Engineer: A phenylalanine stands out on one strand of this site, among methionines and small hydrophobic residues. The target is a PqqD family protein from Erythrobacteraceae, possibly one domain of it, and the binder is a 65-residue miniprotein.

Target: MSEVISSRTVPLPAKDVLSTEVSGAAVLMSMDSGKFIELNETGRDIWKLTDGSTSVSQIVDTLQEQYDVAHDHCLAEVVALYRKLHEEGLVEISS

Starting binder: DEESSDEDIRMLKRMLEIMYILLQQVDDEEKREKLKKFIDRLIRVLDNGDEEEIEEYMVHFEIDL

Predicted complex (target, then binder):
């Protein structure tokens, strides 16, 4: 069930996720599946903010300080990332 | 075997490189054991050329702001 990821969502890294930075990108690995996701530099920045205590709204605010981007576009991109990460078992979205 | 095999081999070698980097950074023995098992599996795929498992293991996701 792709339940609602919203501006109030507080994403938490999944328990069995490993991550490292390679050449400015972030690489995440699920220990459950053995799958890797490679994120570009922007995705790496979002992953660094993924700590179980920072909401999507706060992440968007932080990104808008660094990037010249409209709020709705930034929100859509952040939500898309977390939807993908949740599908791959890399973040927990509790509700 | 063929041209797609070359790209698959490059991807597998990159995954192996990343797994060894992760192994150097992880102290948790349970996570280290799981990672070593994945490394063994990947090495077997490289030796046998079993390409069926490769395609779903490395995903790129780009965020465009």
């Amino acid at each position: 069930m792709s339940e609602v990821i919203s501006s109030r969502t507080v994403p938490l890294p999944a328990k069995d996720v490993l991550s490292t930075e390679v050449s400015g990108a972030a690489v995440l690995m699920s220990m459950d599946s053995g799958k890797f996701i490679e994120l570009n530099e922007t995705g790496r920045d979002i992953w660094k903010l993924t700590d179980g205590s920072t909401s999507v709204s706060q992440i968007v605010d932080t990104l808008q300080e660094q990037y010249d981007v409209a709020h709705d576009h930034c929100l859509a991109e952040v939500v898309a990332l977390y939807r993908k990460l949740h599908e791959e078992g890399l973040v927990e979205i509790s509700s | 075997d063929e041209e797609s095999s070359d790209e698959d081999i490059r991807m597998l070698k990159r995954m192996l490189e990343i797994m060894y980097i992760l192994l150097q950074q992880v102290d948790d023995e349970e996570k280290r054991e799981k990672l070593k098992k994945f490394i063994d599996r990947l090495i077997r795929v490289l030796d046998n050329g079993d390409e069926e498992e490769i395609e779903e293991y490395m995903v790129h996701f780009e965020i465009d702001l």

Analyst: That is the target's Phe36. Every structure and binding outcome here is computed, and none is measured. Each variant mutates the template, meaning the best binder so far, and is compared with it.

Engineer: What does Q25N+Y57F do?

Analyst: Predicted affinity is lower, so the starting binder remains the template. On binder helix 1, the shorter Asn25 loses glutamine's hydrogen bond to target Thr20. On helix 3, Phe57 keeps a backbone bond to target Phe36 but no longer rests against target Lys35. Either loss could matter.

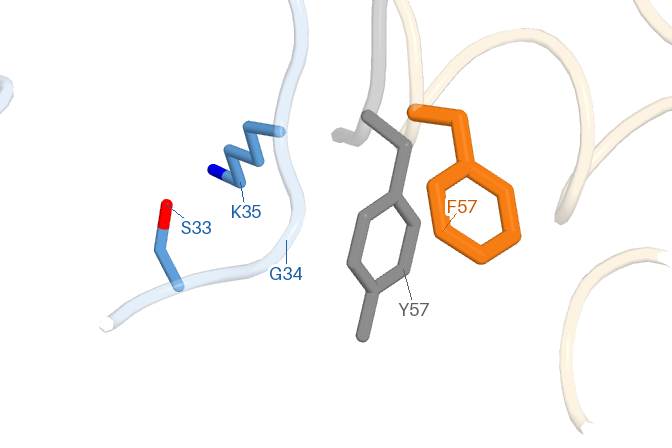
Y57F near target Gly34 and Lys35, with the old side chain gray, the new one orange and target residues blue. Only one of the repeated predictions is pictured each time, with dashes for its possible hydrogen bonds; only those that persist from model to model count as bonds in the text.

Engineer: And M15W+L22Q+E56Q+L65M?

Analyst: The modelled interaction gets weaker. On helix 1, Trp15 spreads widely over the target's strands, but polar Gln22 retains only target Leu18 from the patch leucine covered. Terminal Met65 also reaches less of the target, while position 56 stays peripheral. Tryptophan's extra coverage apparently fails to compensate.

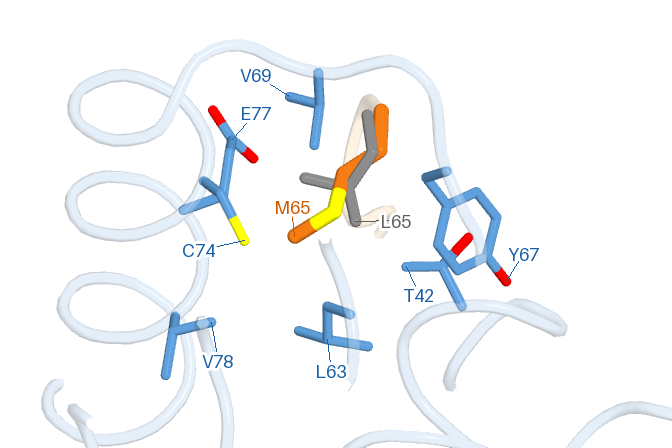
L65M among target Thr42, Tyr67, Val69 and Cys74.

Engineer: How about I21L+Q25M+K34I+E56R?

Analyst: It is expected to reduce affinity. Binder positions 21 and 25 largely let go of target Thr20, and Ile34 on helix 2 cannot form lysine's salt bridge with target Asp16. Arg56 only grazes the target. The lost polar bonds are a plausible cost.

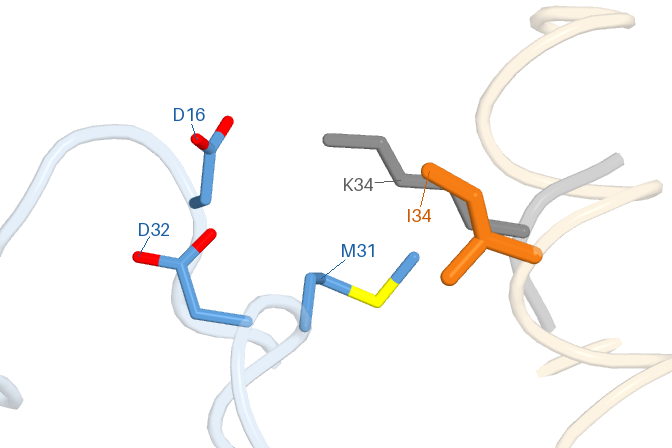
K34I beside target Asp16 and Met31.

Engineer: What happens with K31T+F38Y?

Analyst: Predicted affinity is higher, and this becomes the template. Both sit on binder helix 2. Tyr38 keeps phenylalanine's packing, and its hydroxyl allows hydrogen bonds to the backbone of target Met31 and Gly34. Thr31 adds contact with target Leu18. Satisfying exposed backbone probably helps, though neither mutation is isolated.

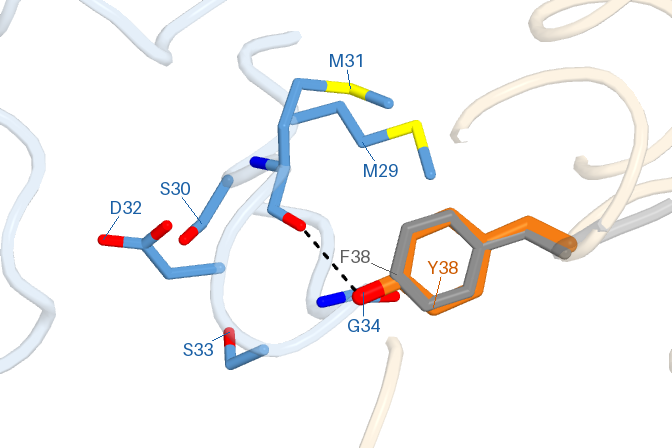
F38Y against target Met29, Met31 and Gly34.

Engineer: What about H60L+I63R?

Analyst: The pair is predicted to stabilize the complex and is carried forward. The pose shifts. Binder Leu60, ending helix 3, trades histidine's bond with target Glu38 for packing on target Lys35 and a backbone bond to Phe36. On the binder's strand, Arg63 leaves isoleucine's contacts around target Ile46 and Leu81 to form a salt bridge with Glu38. Binder Glu62 now pairs with target Lys35, so better charge matching may contribute.

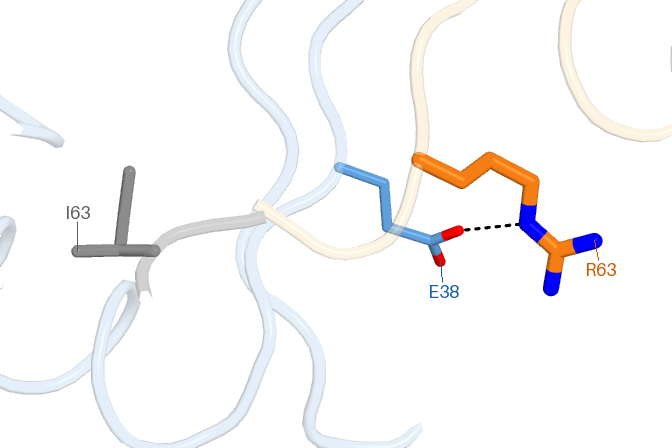
I63R by target Glu38, with the old binder laid onto the new pose.

Engineer: Does K34R+L65N change anything?

Analyst: It is predicted to be tolerated, with no real gain, so the template stands. Binder Arg34 gains salt bridges to target Asp16 and Asp32, while Asn65 gives up leucine's backbone bonds and its packing on target Ile37, Leu81 and Lys84. These may cancel.

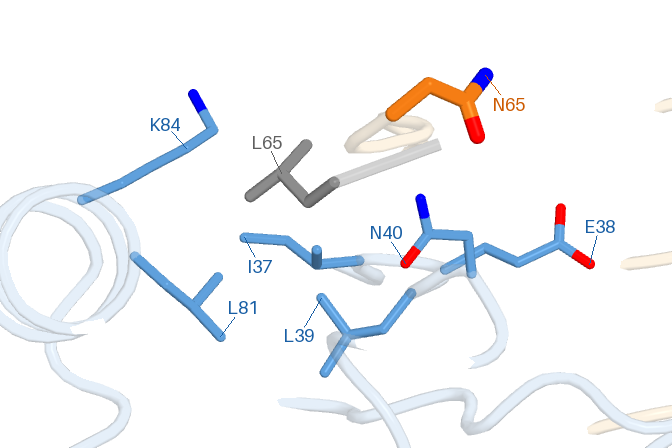
L65N near target Ile37, Asn40, Leu81 and Lys84.

Engineer: And L22M+L35A+Y38F+L65M?

Analyst: Predicted affinity is much lower. On binder helix 2, little Ala35 nearly loses touch with target Met29 and Met31, and Phe38 lacks tyrosine's bonds to the target backbone. Binder Met22 broadens its contacts and Met65 keeps most of leucine's, so I suspect helix 2.

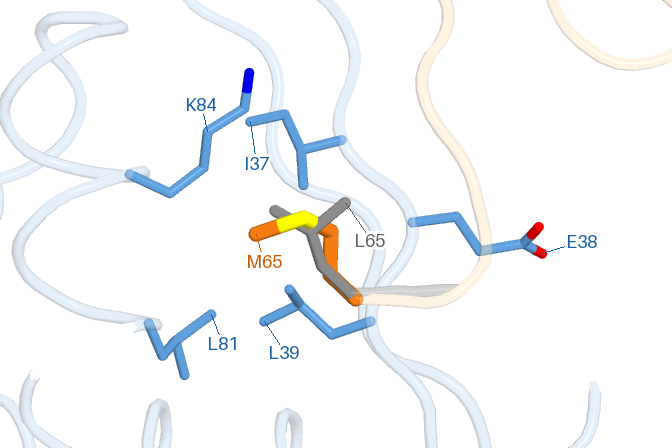
L65M beside target Ile37, Leu81 and Lys84.

Engineer: How does M15K+M19L fare?

Analyst: It is predicted to destabilize the complex. Both helix 1 positions still touch target Phe36, and position 19 keeps target Met29, but the pose shifts. Lysine's charge may be unwelcome on this greasy surface, though the contacts don't settle it.

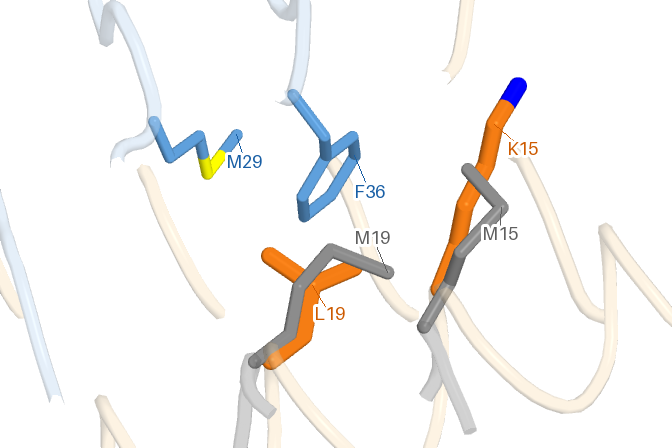
M15K and M19L by target Met29 and Phe36.

Engineer: What of L35F+E62Y+R63L+D64E?

Analyst: The modelled interaction gets far weaker. The pose shifts, and binder positions 62 to 64 lose their backbone pairing with target Phe36 and Glu38, along with salt bridges to Lys35, Lys84 and Glu38. Binder Phe35 adds contact with target Leu18, but the disrupted strand probably outweighs that.

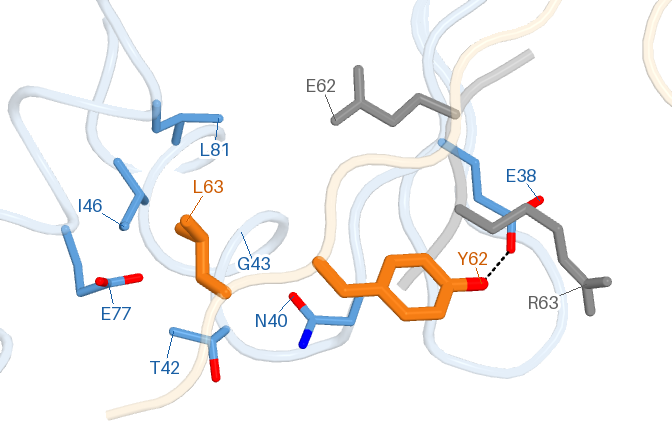
E62Y+R63L near target Glu38, Asn40 and Thr42, with the old binder laid onto the new pose.

Engineer: And I18M+E62K?

Analyst: This is expected to reduce affinity. Binder Met18, on helix 1, adds target Val22 to isoleucine's contacts. Binder Lys62 keeps the backbone pairing but forfeits salt bridges with target Lys35 and Lys84. That likely costs more than removing the like charge near target Glu88 gains.

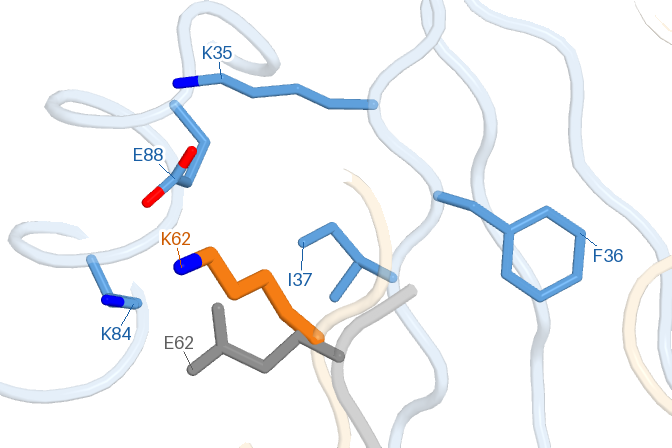
E62K among target Lys35, Lys84 and Glu88.

Engineer: What does R14Q+L22Q do?

Analyst: It is predicted to be severely damaging. On helix 1, Gln14 loses arginine's salt bridge with target Glu38. Binder Gln22 hydrogen bonds to target Ser19 and Thr20 but leaves Met29, and binder positions 21 and 25 release Thr20. Polar bonds seem a poor substitute for leucine's packing.

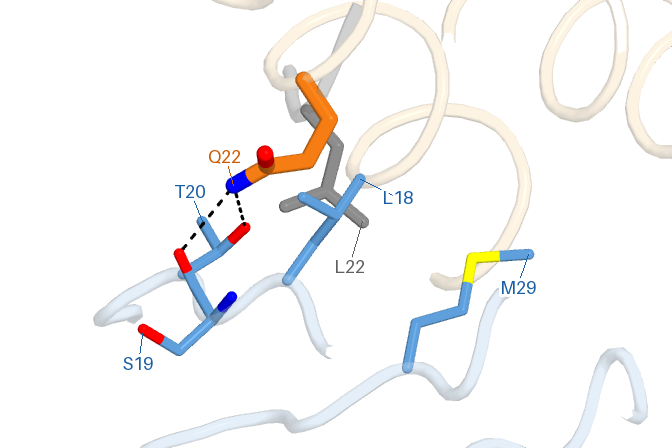
L22Q by target Leu18, Ser19, Thr20 and Met29.

Engineer: How about M19F+L22I?

Analyst: Predicted affinity is far lower. Binder Phe19 touches the same target residues as methionine, and Ile22 loses only target Ser19. The contacts don't explain so large a drop, though a bulky ring or a beta-branched side chain may fit poorly.

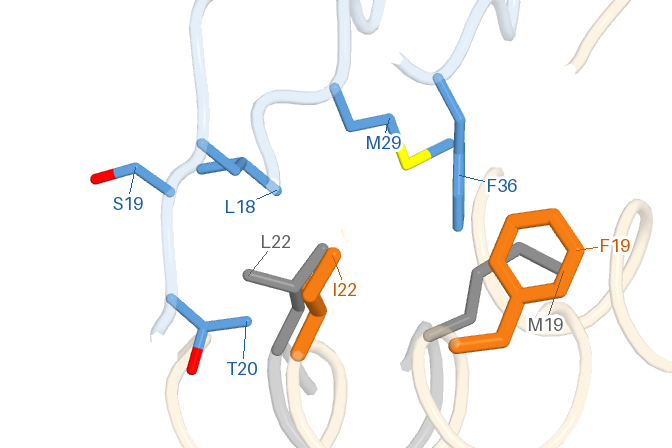
M19F and L22I against target Leu18, Thr20, Met29 and Phe36.

Engineer: What about R14F+D64V?

Analyst: The modelled interaction gets stronger, making this the template. Binder Phe14 exchanges the salt bridge for packing on target Val22 and Val27. Binder Val64 keeps its backbone bond to target Glu38 and adds side-chain contact with Ile37, Leu39 and Lys84. Both cover nonpolar surface, which may explain the gain.

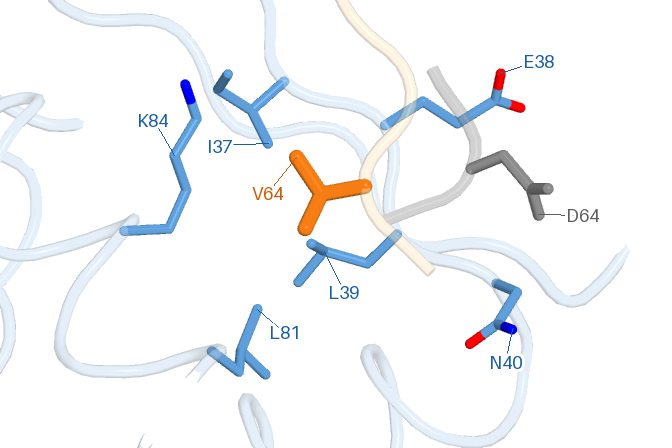
D64V beside target Ile37, Glu38, Leu39 and Lys84.

Engineer: And I18V+M19L+I21L+L65N?

Analyst: It is predicted to be advantageous and becomes the template. Binder Val18 keeps target Val27 and Phe36 but drops Thr20 and Val22. Binder Leu19 and Leu21 retain their predecessors' partners, and position 65 is marginal before and after. The contacts offer no clear reason. M19L, I21L and L65N all appeared in variants that were set aside, so context may matter.

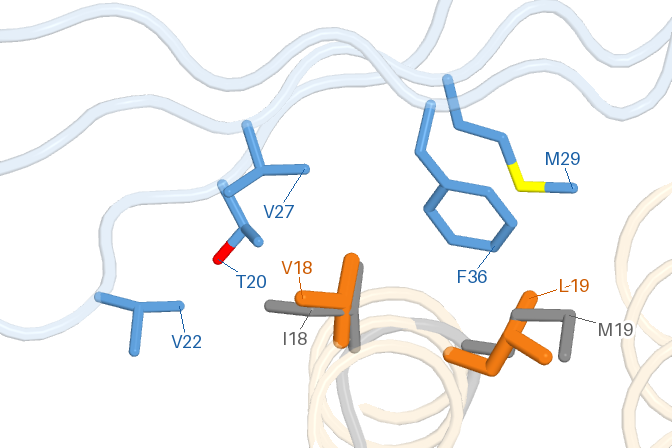
I18V and M19L near target Val27, Met29 and Phe36.

Engineer: What happens with D1S+Y20N?

Analyst: Predicted affinity is essentially unchanged, and the template stays. Neither the binder's first residue nor position 20 on helix 1 steadily touches the target, before or after.

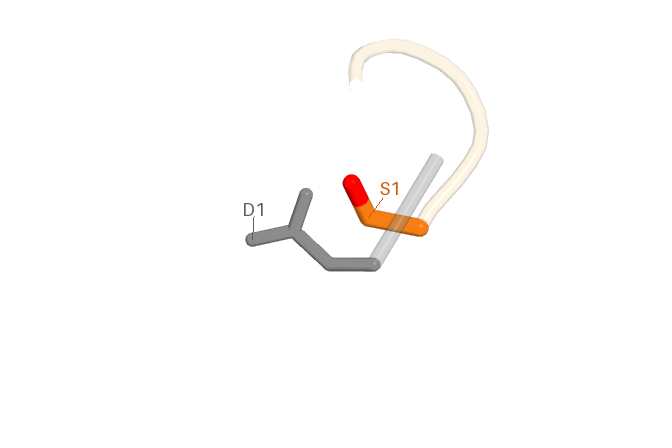
D1S, with no target residue close enough to be drawn.

Engineer: And F14M+L19A?

Analyst: It is predicted to destabilize the complex. Binder Met14 loses target Val22 and Val27, and Ala19 no longer reaches target Met29 or Phe36. Helix 1 appears to need enough bulk to cover those strands.

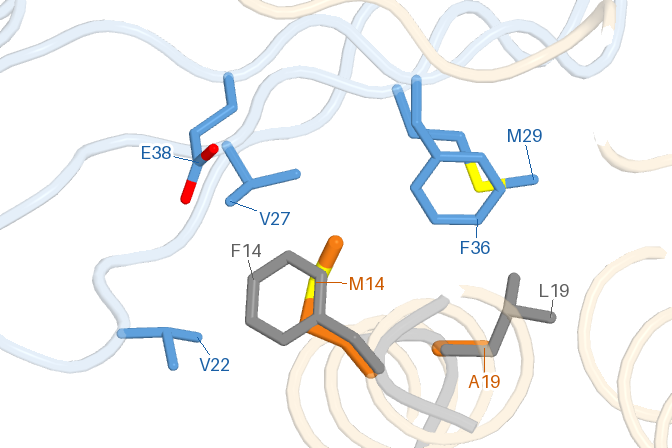
F14M and L19A near target Val22, Val27, Met29 and Phe36.

Engineer: Which design is best overall?

Analyst: The template carrying R14F+I18V+M19L+I21L+K31T+F38Y+H60L+I63R+D64V+L65N. Its modelled interface is confident, and its predicted affinity is far higher than the starting binder's.

Final binder: DEESSDEDIRMLKFMLEVLYLLLQQVDDEETREKLKKYIDRLIRVLDNGDEEEIEEYMVLFERVN

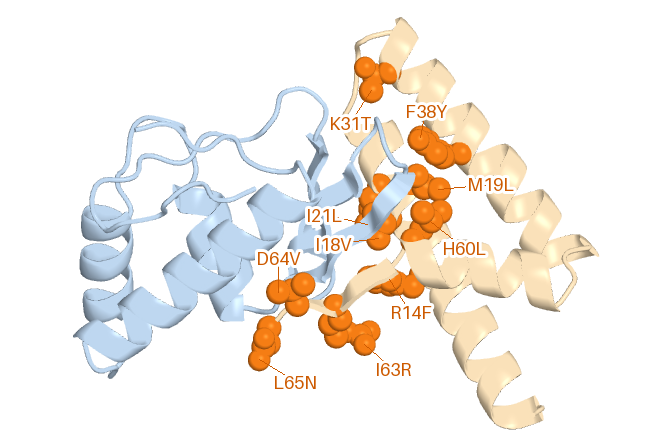
The whole final complex, target pale blue and binder pale orange, with side chains that differ from the start as orange spheres.

Engineer: So what does this target want?

Analyst: The predictions favor hydrophobic cover over target Leu18, Val22, Val27, Met29, Met31 and Phe36, supplied by binder Phe14, Met15, Val18, Leu19, Leu22 and Leu35. They also favor polar anchors: binder Gln25 at target Thr20, and Tyr38 at the backbone of target Met31 and Gly34.

Binder positions 60 to 64 should pair with the target's strand, with acidic Glu62 facing target Lys35 and Lys84, basic Arg63 facing Glu38, and nonpolar Val64 against Ile37 and Leu39.

The predictions argue against alanine at binder positions 19 or 35, lysine at 15, removing the acid at 62, and replacing Leu22, even with isoleucine. Mutations always come in groups here, so each single preference remains an inference.